Biochemist: The target is bacterial molybdenum cofactor biosynthesis protein MoaE, a subunit of molybdopterin synthase, and the design is a 91-residue minibinder.

The target sequence is: MDRAHDLPQIFAVLLRPGVAIQPEELDTFVRGAGEGAVVTFAGIVRPLENGKPIEGLEYEWHATLAERELQKVVRDVASRYNLLRAACAHRTGFVAVGEPAVYIAVSALHRQAAFEACAALITELKRQVPIWKVVRGADFSGYRYLEEENHAIH

The starting binder is: MVKLYYNPDQGIPLEVLERIKRETIEAVREALAMGVKPGDEVRLSENITVLRSERPGRIYVVVRVKGYKVAVLVRLEGDRILHQQAIRMSR

Here is the predicted structure of the unmutated complex.
């Protein structure tokens, strides 16, 4: 609370395989800073990928690279939108259909900055943080990249 | 022919992706020849770092080409490269 008022506080973490997101932890982190708005986002694993049923997604990562980049993205967005606080947790390893893989909470003085920052944060996270996704199907034991997101060159 | 998978929304030009593909393959082969072990990181040049996963069949390469910083997940079976997936990193 005694930190410089012009530096947003951030909390950004990659959770070890099998560790579920606890949204209340992030919700609590972003409160108590004089905020007039909080916006949250949960990215949930959908049951279909390119129209085909899946069991879930496997999130591949290198711990040092991915966590550093996640923290950088959260900090950059928080600064750009003058947020009071920003929090993000991303799961790793297997995440089943219906489970949240990513959770974001941001707090700001006013609602416009909070909405805009939350949208920017998930967009930049997906664009710039090196967390690779692999589809896991019911009878599938190999790897398959998401067809909705990937092209290939030979 | 080893494929490179990428997201076109990341805005990496195709000629840069072709170079990333080739340099990544060369980096992985060099790291394997050097005996890089699971969990190890090796810096091959100013622009290329190889990080071998403790999990089998995975090597990560961070490569810089023409101002693009890219992380590539390389999937292997033994020493055989199966395919690669690129993600553009923030600077």
């Amino acid at each position: 609370m005694d930190r410089a008022h012009d530096l947003p506080q951030i909390f950004a973490v990659l959770l070890r395989p099998g560790v579920a997101i606890q949204p209340e932890e992030l919700d609590t982190f972003v409160r108590g800073a004089g905020e007039g708005a909080v916006v949250t986002f949960a990215g949930i694993v959908r049951p279909l990928e390119n129209g085909k049923p899946i069991e879930g997604l496997e999130y591949e990562w290198h711990a040092t690279l991915a966590e550093r980049e996640l923290q950088k993205v959260v900090r950059d967005v928080a600064s750009r939108y003058n947020l009071l606080r920003a929090a993000c947790a991303h799961r790793t390893g297997f995440v089943a259909v219906g489970e949240p893989a990513v959770y974001i909470a941001v707090s700001a003085l006013h609602r416009q900055a909070a909405f805009e920052a939350c949208a920017a944060l998930i967009t930049e996270l997906k664009r710039q943080v090196p967390i690779w996704k692999v589809v896991r199907g019911a009878d599938f034991s190999g790897y398959r990249y998401l067809e909705e997101e990937n092209h290939a060159i030979h | 022919m080893v494929k490179l998978y990428y997201n076109p929304d990341q805005g990496i030009p195709l000629e840069v992706l072709e170079r990333i593909k080739r340099e990544t393959i060369e980096a992985v082969r060099e790291a394997l020849a050097m005996g890089v072990k699971p969990g190890d990181e090796v810096r091959l040049s100013e622009n290329i770092t190889v990080l071998r996963s403790e999990r089998p069949g995975r090597i990560y390469v961070v490569v810089r080409v023409k101002g693009y910083k890219v992380a590539v997940l390389v999937r292997l079976e033994g020493d055989r490269i199966l395919h690669q997936q690129a993600i553009r990193m923030s600077r």

Where does it sit?

Structural biologist: It covers the target's Glu60, Trp61, His62, Leu65 and Trp132, and its first strand pairs with the target's tail at His151 and Ile153. All structures and binding changes here are computed predictions, not observations.

Biochemist: Each candidate is compared with the best design so far, the reference. Is the starting binder improved by L51I?

Structural biologist: It appears not; predicted binding worsens. On the binder's third strand, both leucine and isoleucine rest against the target's His62. Branching nearer the backbone may fit less well, but the contacts don't explain the loss.

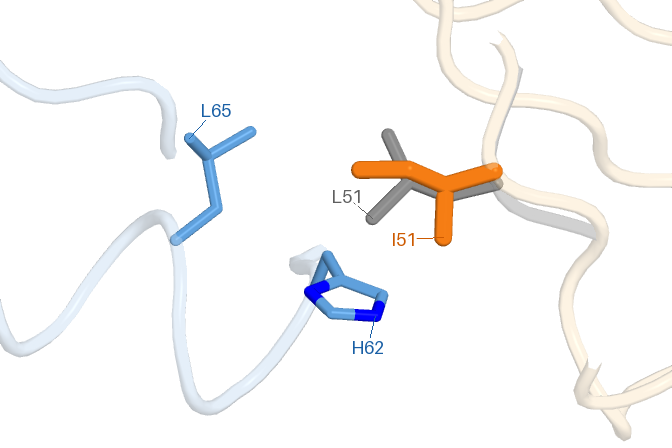
L51I beside target His62 and Leu65, with the old side chain gray, the new one orange and target residues blue. Each close-up shows one of several predicted models, with close polar atoms joined by dashes; the description keeps to bonds found in a majority of the models.

Biochemist: Before I put R55E on the order sheet, does it hurt binding?

Structural biologist: No, it's predicted to be essentially neutral. This binder loop position loses its salt bridge to the target's Glu60. The binder's Arg58 and Arg75 also pair with that glutamate, which may make the bridge dispensable. The reference keeps arginine.

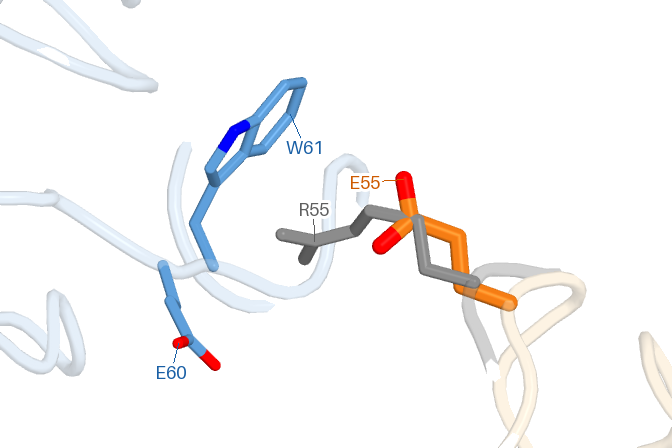
R55E with target Glu60 and Trp61.

Biochemist: Is V62Q bad news for binding?

Structural biologist: Yes, the prediction is worse. Valine on the binder's fourth strand touches the target's Leu65, as does glutamine. A polar amide is probably a poorer partner for that hydrophobic side chain.

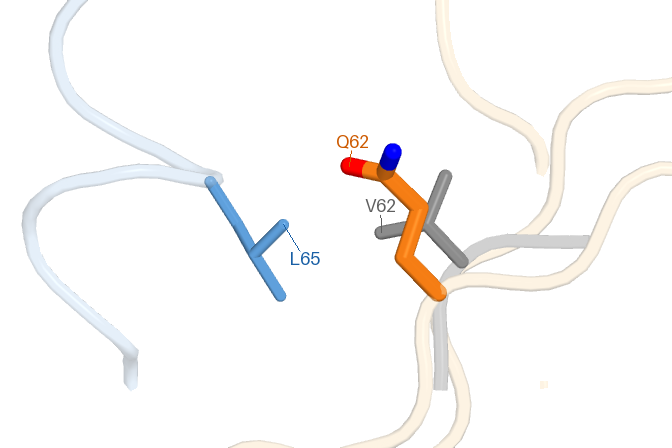
V62Q with target Leu65.

Biochemist: Do R52F, Y60F and S90E together improve the binder?

Structural biologist: It appears so; predicted binding improves, and this candidate becomes the reference. In a binder loop, Phe52 makes a backbone hydrogen bond to the target's His62, where arginine has no lasting contact. On the fourth strand, Phe60 gives up tyrosine's hydrogen bond to the target's Trp61 backbone but still lies against Trp61, His62 and Trp132.

Near the binder's end, Glu90 trades serine's hydrogen bond to target Glu69 for one to Gln128 and a salt bridge with Lys72, though it approaches the like-charged Asp76. No single substitution can take the credit.

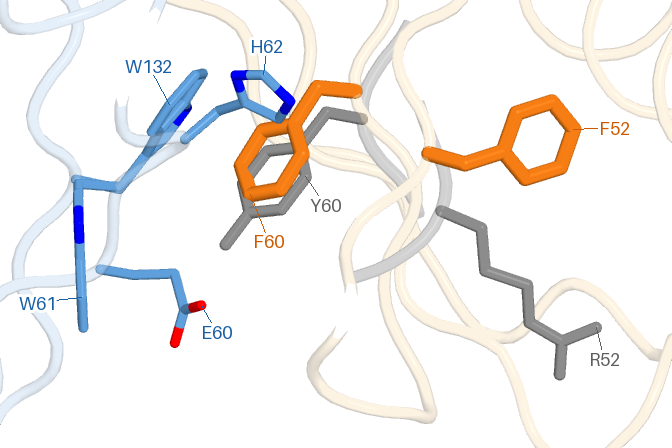
Y60F and R52F with target Glu60, Trp61, His62 and Trp132.

Biochemist: If I order E30R, does binding suffer?

Structural biologist: No, it's expected to stay about the same, so the reference stands. Neither residue at this position in the binder's first helix holds a contact with the target. Elsewhere, binder Glu90 loses its bridge to target Lys72, apparently at little cost.

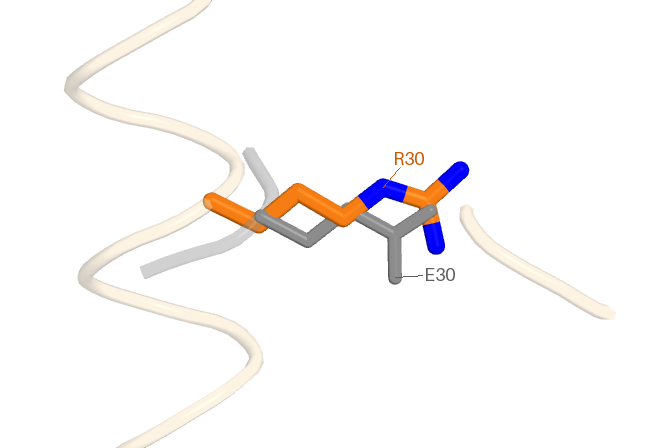
E30R, with no target residue near enough to draw.

Biochemist: Would E90H be bad news?

Structural biologist: No, it's good news in the prediction, and gives a new reference. The binder's His90 gives up the bridge to target Lys72, but settles against Arg127, bonds with it backbone to backbone, and makes a backbone hydrogen bond to Gln128. The binder's Arg91 also gains a bond to that glutamine. These bonds, and removing a negative charge beside target Asp76, plausibly explain the gain.

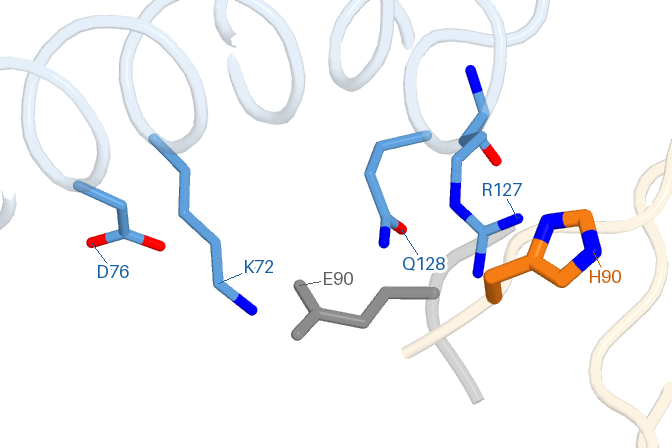
E90H with target Lys72, Asp76, Arg127 and Gln128.

Biochemist: Is the binder improved by L14F?

Structural biologist: It appears not; predicted binding hardly changes. Leucine in the binder's first helix only grazes the target's Ile153, while phenylalanine makes fuller contact. That brings no evident benefit, so leucine stays.

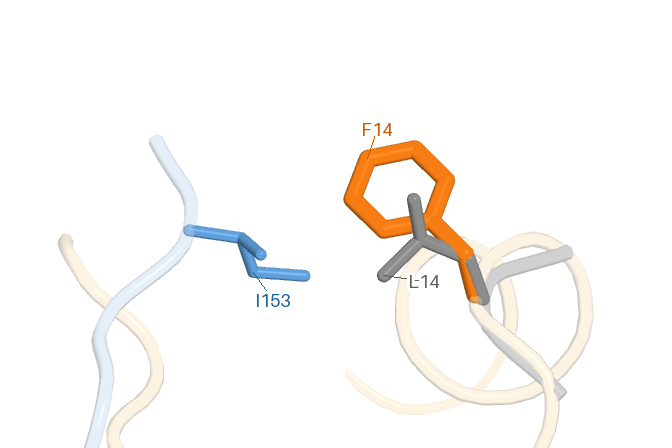
L14F with target Ile153.

Biochemist: Before Y6W goes on the order sheet, does it hurt?

Structural biologist: Yes, predicted binding suffers greatly. Tyr6, on the binder's first strand, pairs its backbone with target His151 and lies along His151, Ala152 and Ile153. With tryptophan the pose shifts: it pairs with target Arg144 instead, and binder Leu4 switches from target Ile153 to Leu146. The larger ring probably cannot fit the original strand pairing.

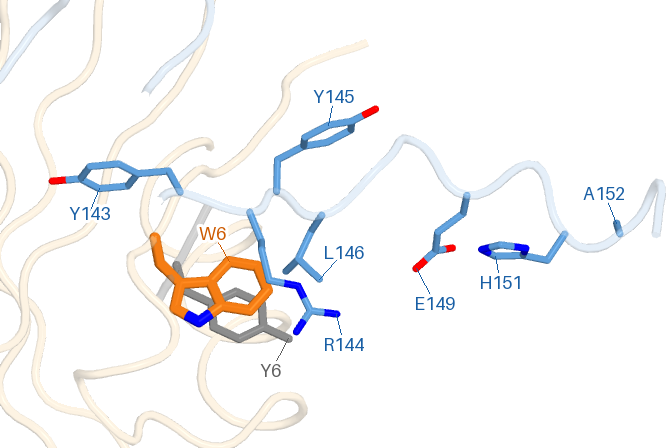
Y6W with target Arg144, Tyr145, Leu146, His151 and Ala152.

Biochemist: Is combining V2I, N7I and A86I bad news?

Structural biologist: Yes, modelled binding is far worse, and the pose is different. The binder's loop residue 7 leaves target Glu149 for Asn50 and Tyr143. Binder residue 2 brushes target Leu146 to Glu148 instead of Ile153 and His154, while residue 86, on the sixth strand, skims target Tyr143 instead of Trp132. Added hydrophobic bulk may favor another arrangement, but the blame can't be assigned to one substitution.

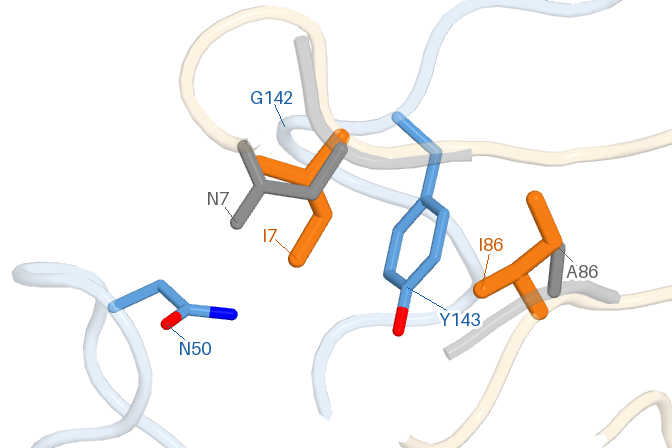
N7I and A86I with target Asn50, Gly142 and Tyr143, the old binder laid onto the new pose.

Biochemist: Does Q85A improve the binder?

Structural biologist: It appears so; computed binding is better, and this becomes the reference. On the binder's sixth strand, alanine keeps the backbone hydrogen bond to target Trp132 and the contact with Tyr145, while glutamine's packing against Trp132 goes. Binder Lys3 now reaches target Ala152, and binder Asn7 bonds to the backbone of target Glu148. A smaller side chain may let the target's tail settle closer.

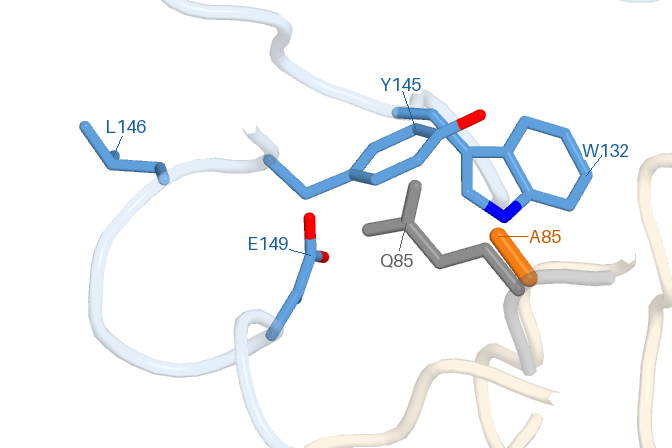
Q85A with target Trp132, Tyr145, Leu146 and Glu149.

Biochemist: Would ordering L4M cost me any binding?

Structural biologist: No, it's essentially neutral in the prediction, and isn't kept. On the binder's first strand, methionine preserves both leucine's backbone pairing and its packing with target Ile153, suggesting either hydrophobic side chain serves.

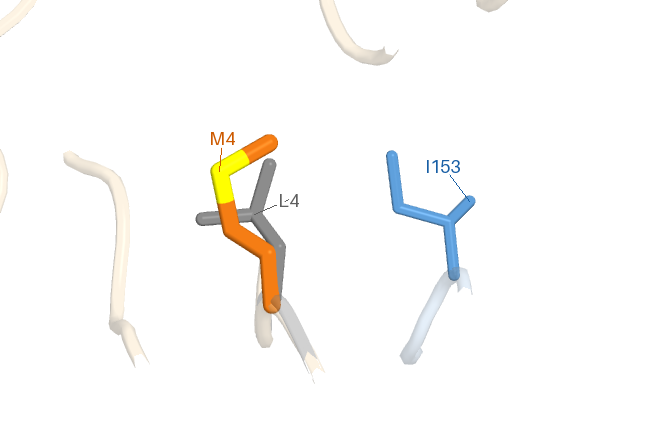
L4M with target Ile153.

Biochemist: Is M1L bad news for the binder?

Structural biologist: No, it's predicted to be neither good nor bad. The binder's first residue leans on target His154 either way, and the reference retains methionine.

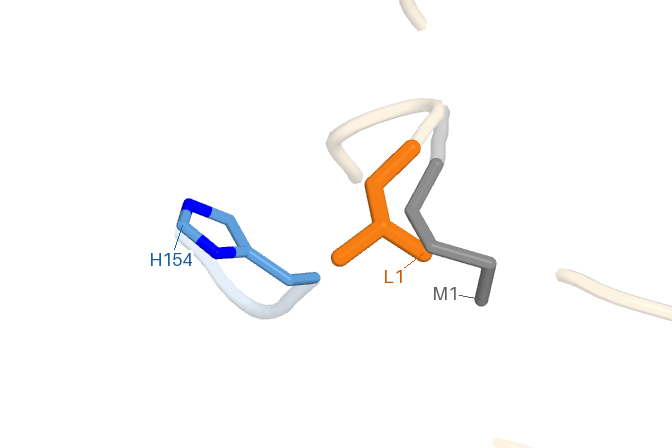
M1L with target His154.

Biochemist: Is the binder any better with P8A?

Structural biologist: It appears not; predicted binding worsens sharply. Proline, in the loop after the binder's first strand, sits against target His151, whereas alanine scarcely reaches it or Glu149. Binder Met89 also loses contact with target Pro130. Proline's ring probably supplies both a packing surface and rigidity for the loop.

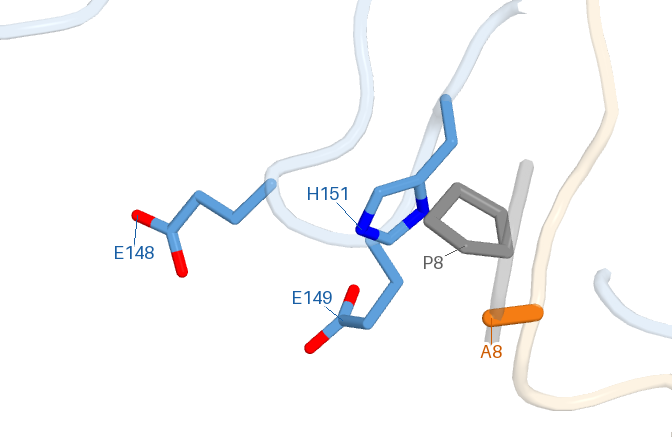
P8A with target Glu148, Glu149 and His151.

Biochemist: Before I order Y6Q, does it hurt binding?

Structural biologist: Yes, binding is expected to suffer. Glutamine keeps the first strand's backbone bond to target His151 but loses tyrosine's packing along His151, Ala152 and Ile153. Taken with tryptophan, this suggests the position needs a ring of limited size.

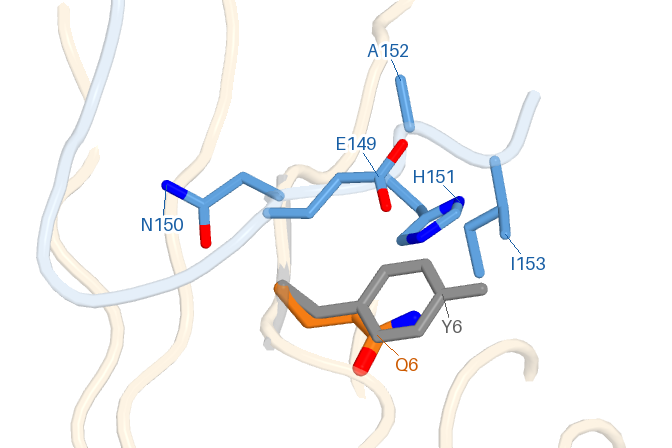
Y6Q with target His151, Ala152 and Ile153.

Biochemist: And is F60L bad news?

Structural biologist: Yes, predicted binding is far worse. On the binder's fourth strand, leucine still meets target His62 and Trp132 and adds Leu65, but loses Trp61. Both tyrosine and phenylalanine reach that tryptophan, so a flat ring seems to suit this aromatic patch.

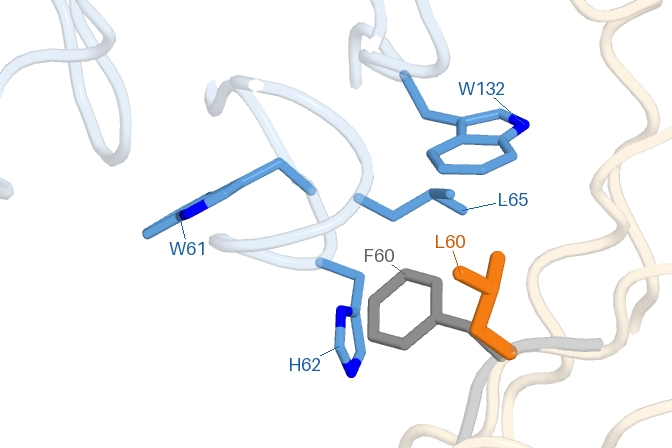
F60L with target Trp61, His62, Leu65 and Trp132.

Biochemist: Which design is best overall?

Structural biologist: The one carrying R52F, Y60F, Q85A and S90H relative to the start. It is predicted to bind far better than the starting binder, with a confidently modelled interface.

Its sequence is: MVKLYYNPDQGIPLEVLERIKRETIEAVREALAMGVKPGDEVRLSENITVLFSERPGRIFVVVRVKGYKVAVLVRLEGDRILHQAAIRMHR

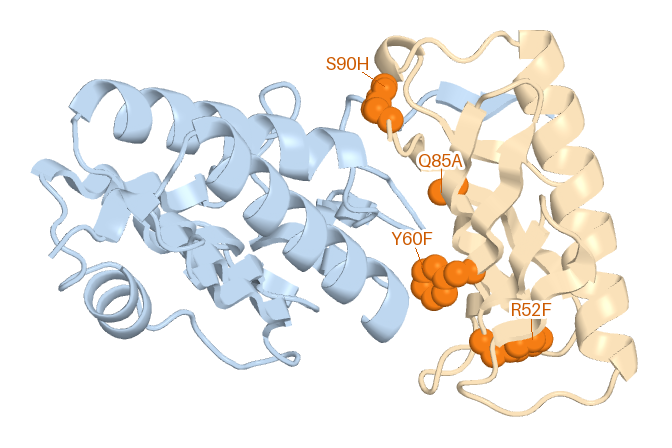
The final complex, with the target pale blue, the binder pale orange and side chains that differ from the start as orange spheres.

Biochemist: So what does this target want from a binder?

Structural biologist: The predictions favor a strand paired with the target's His151 to Ile153, with leucine or methionine at binder position 4, tyrosine at 6 and proline just beyond at 8. Against the target's Trp61, His62, Leu65 and Trp132, they favor an aromatic ring at binder position 60, supported by hydrophobic Leu51 and Val62. They also prefer a small alanine at binder position 85, and histidine over glutamate at 90, where the backbone bonds to target Arg127 and Gln128.

They argue against enlarging or removing the ring at binder position 6, or placing alanine at 8, isoleucine at 51, leucine at 60 or a polar glutamine at 62. Above all, they favor preserving the pairing with the target's tail and the aromatic packing beside Trp61, since extra contact alone need not help.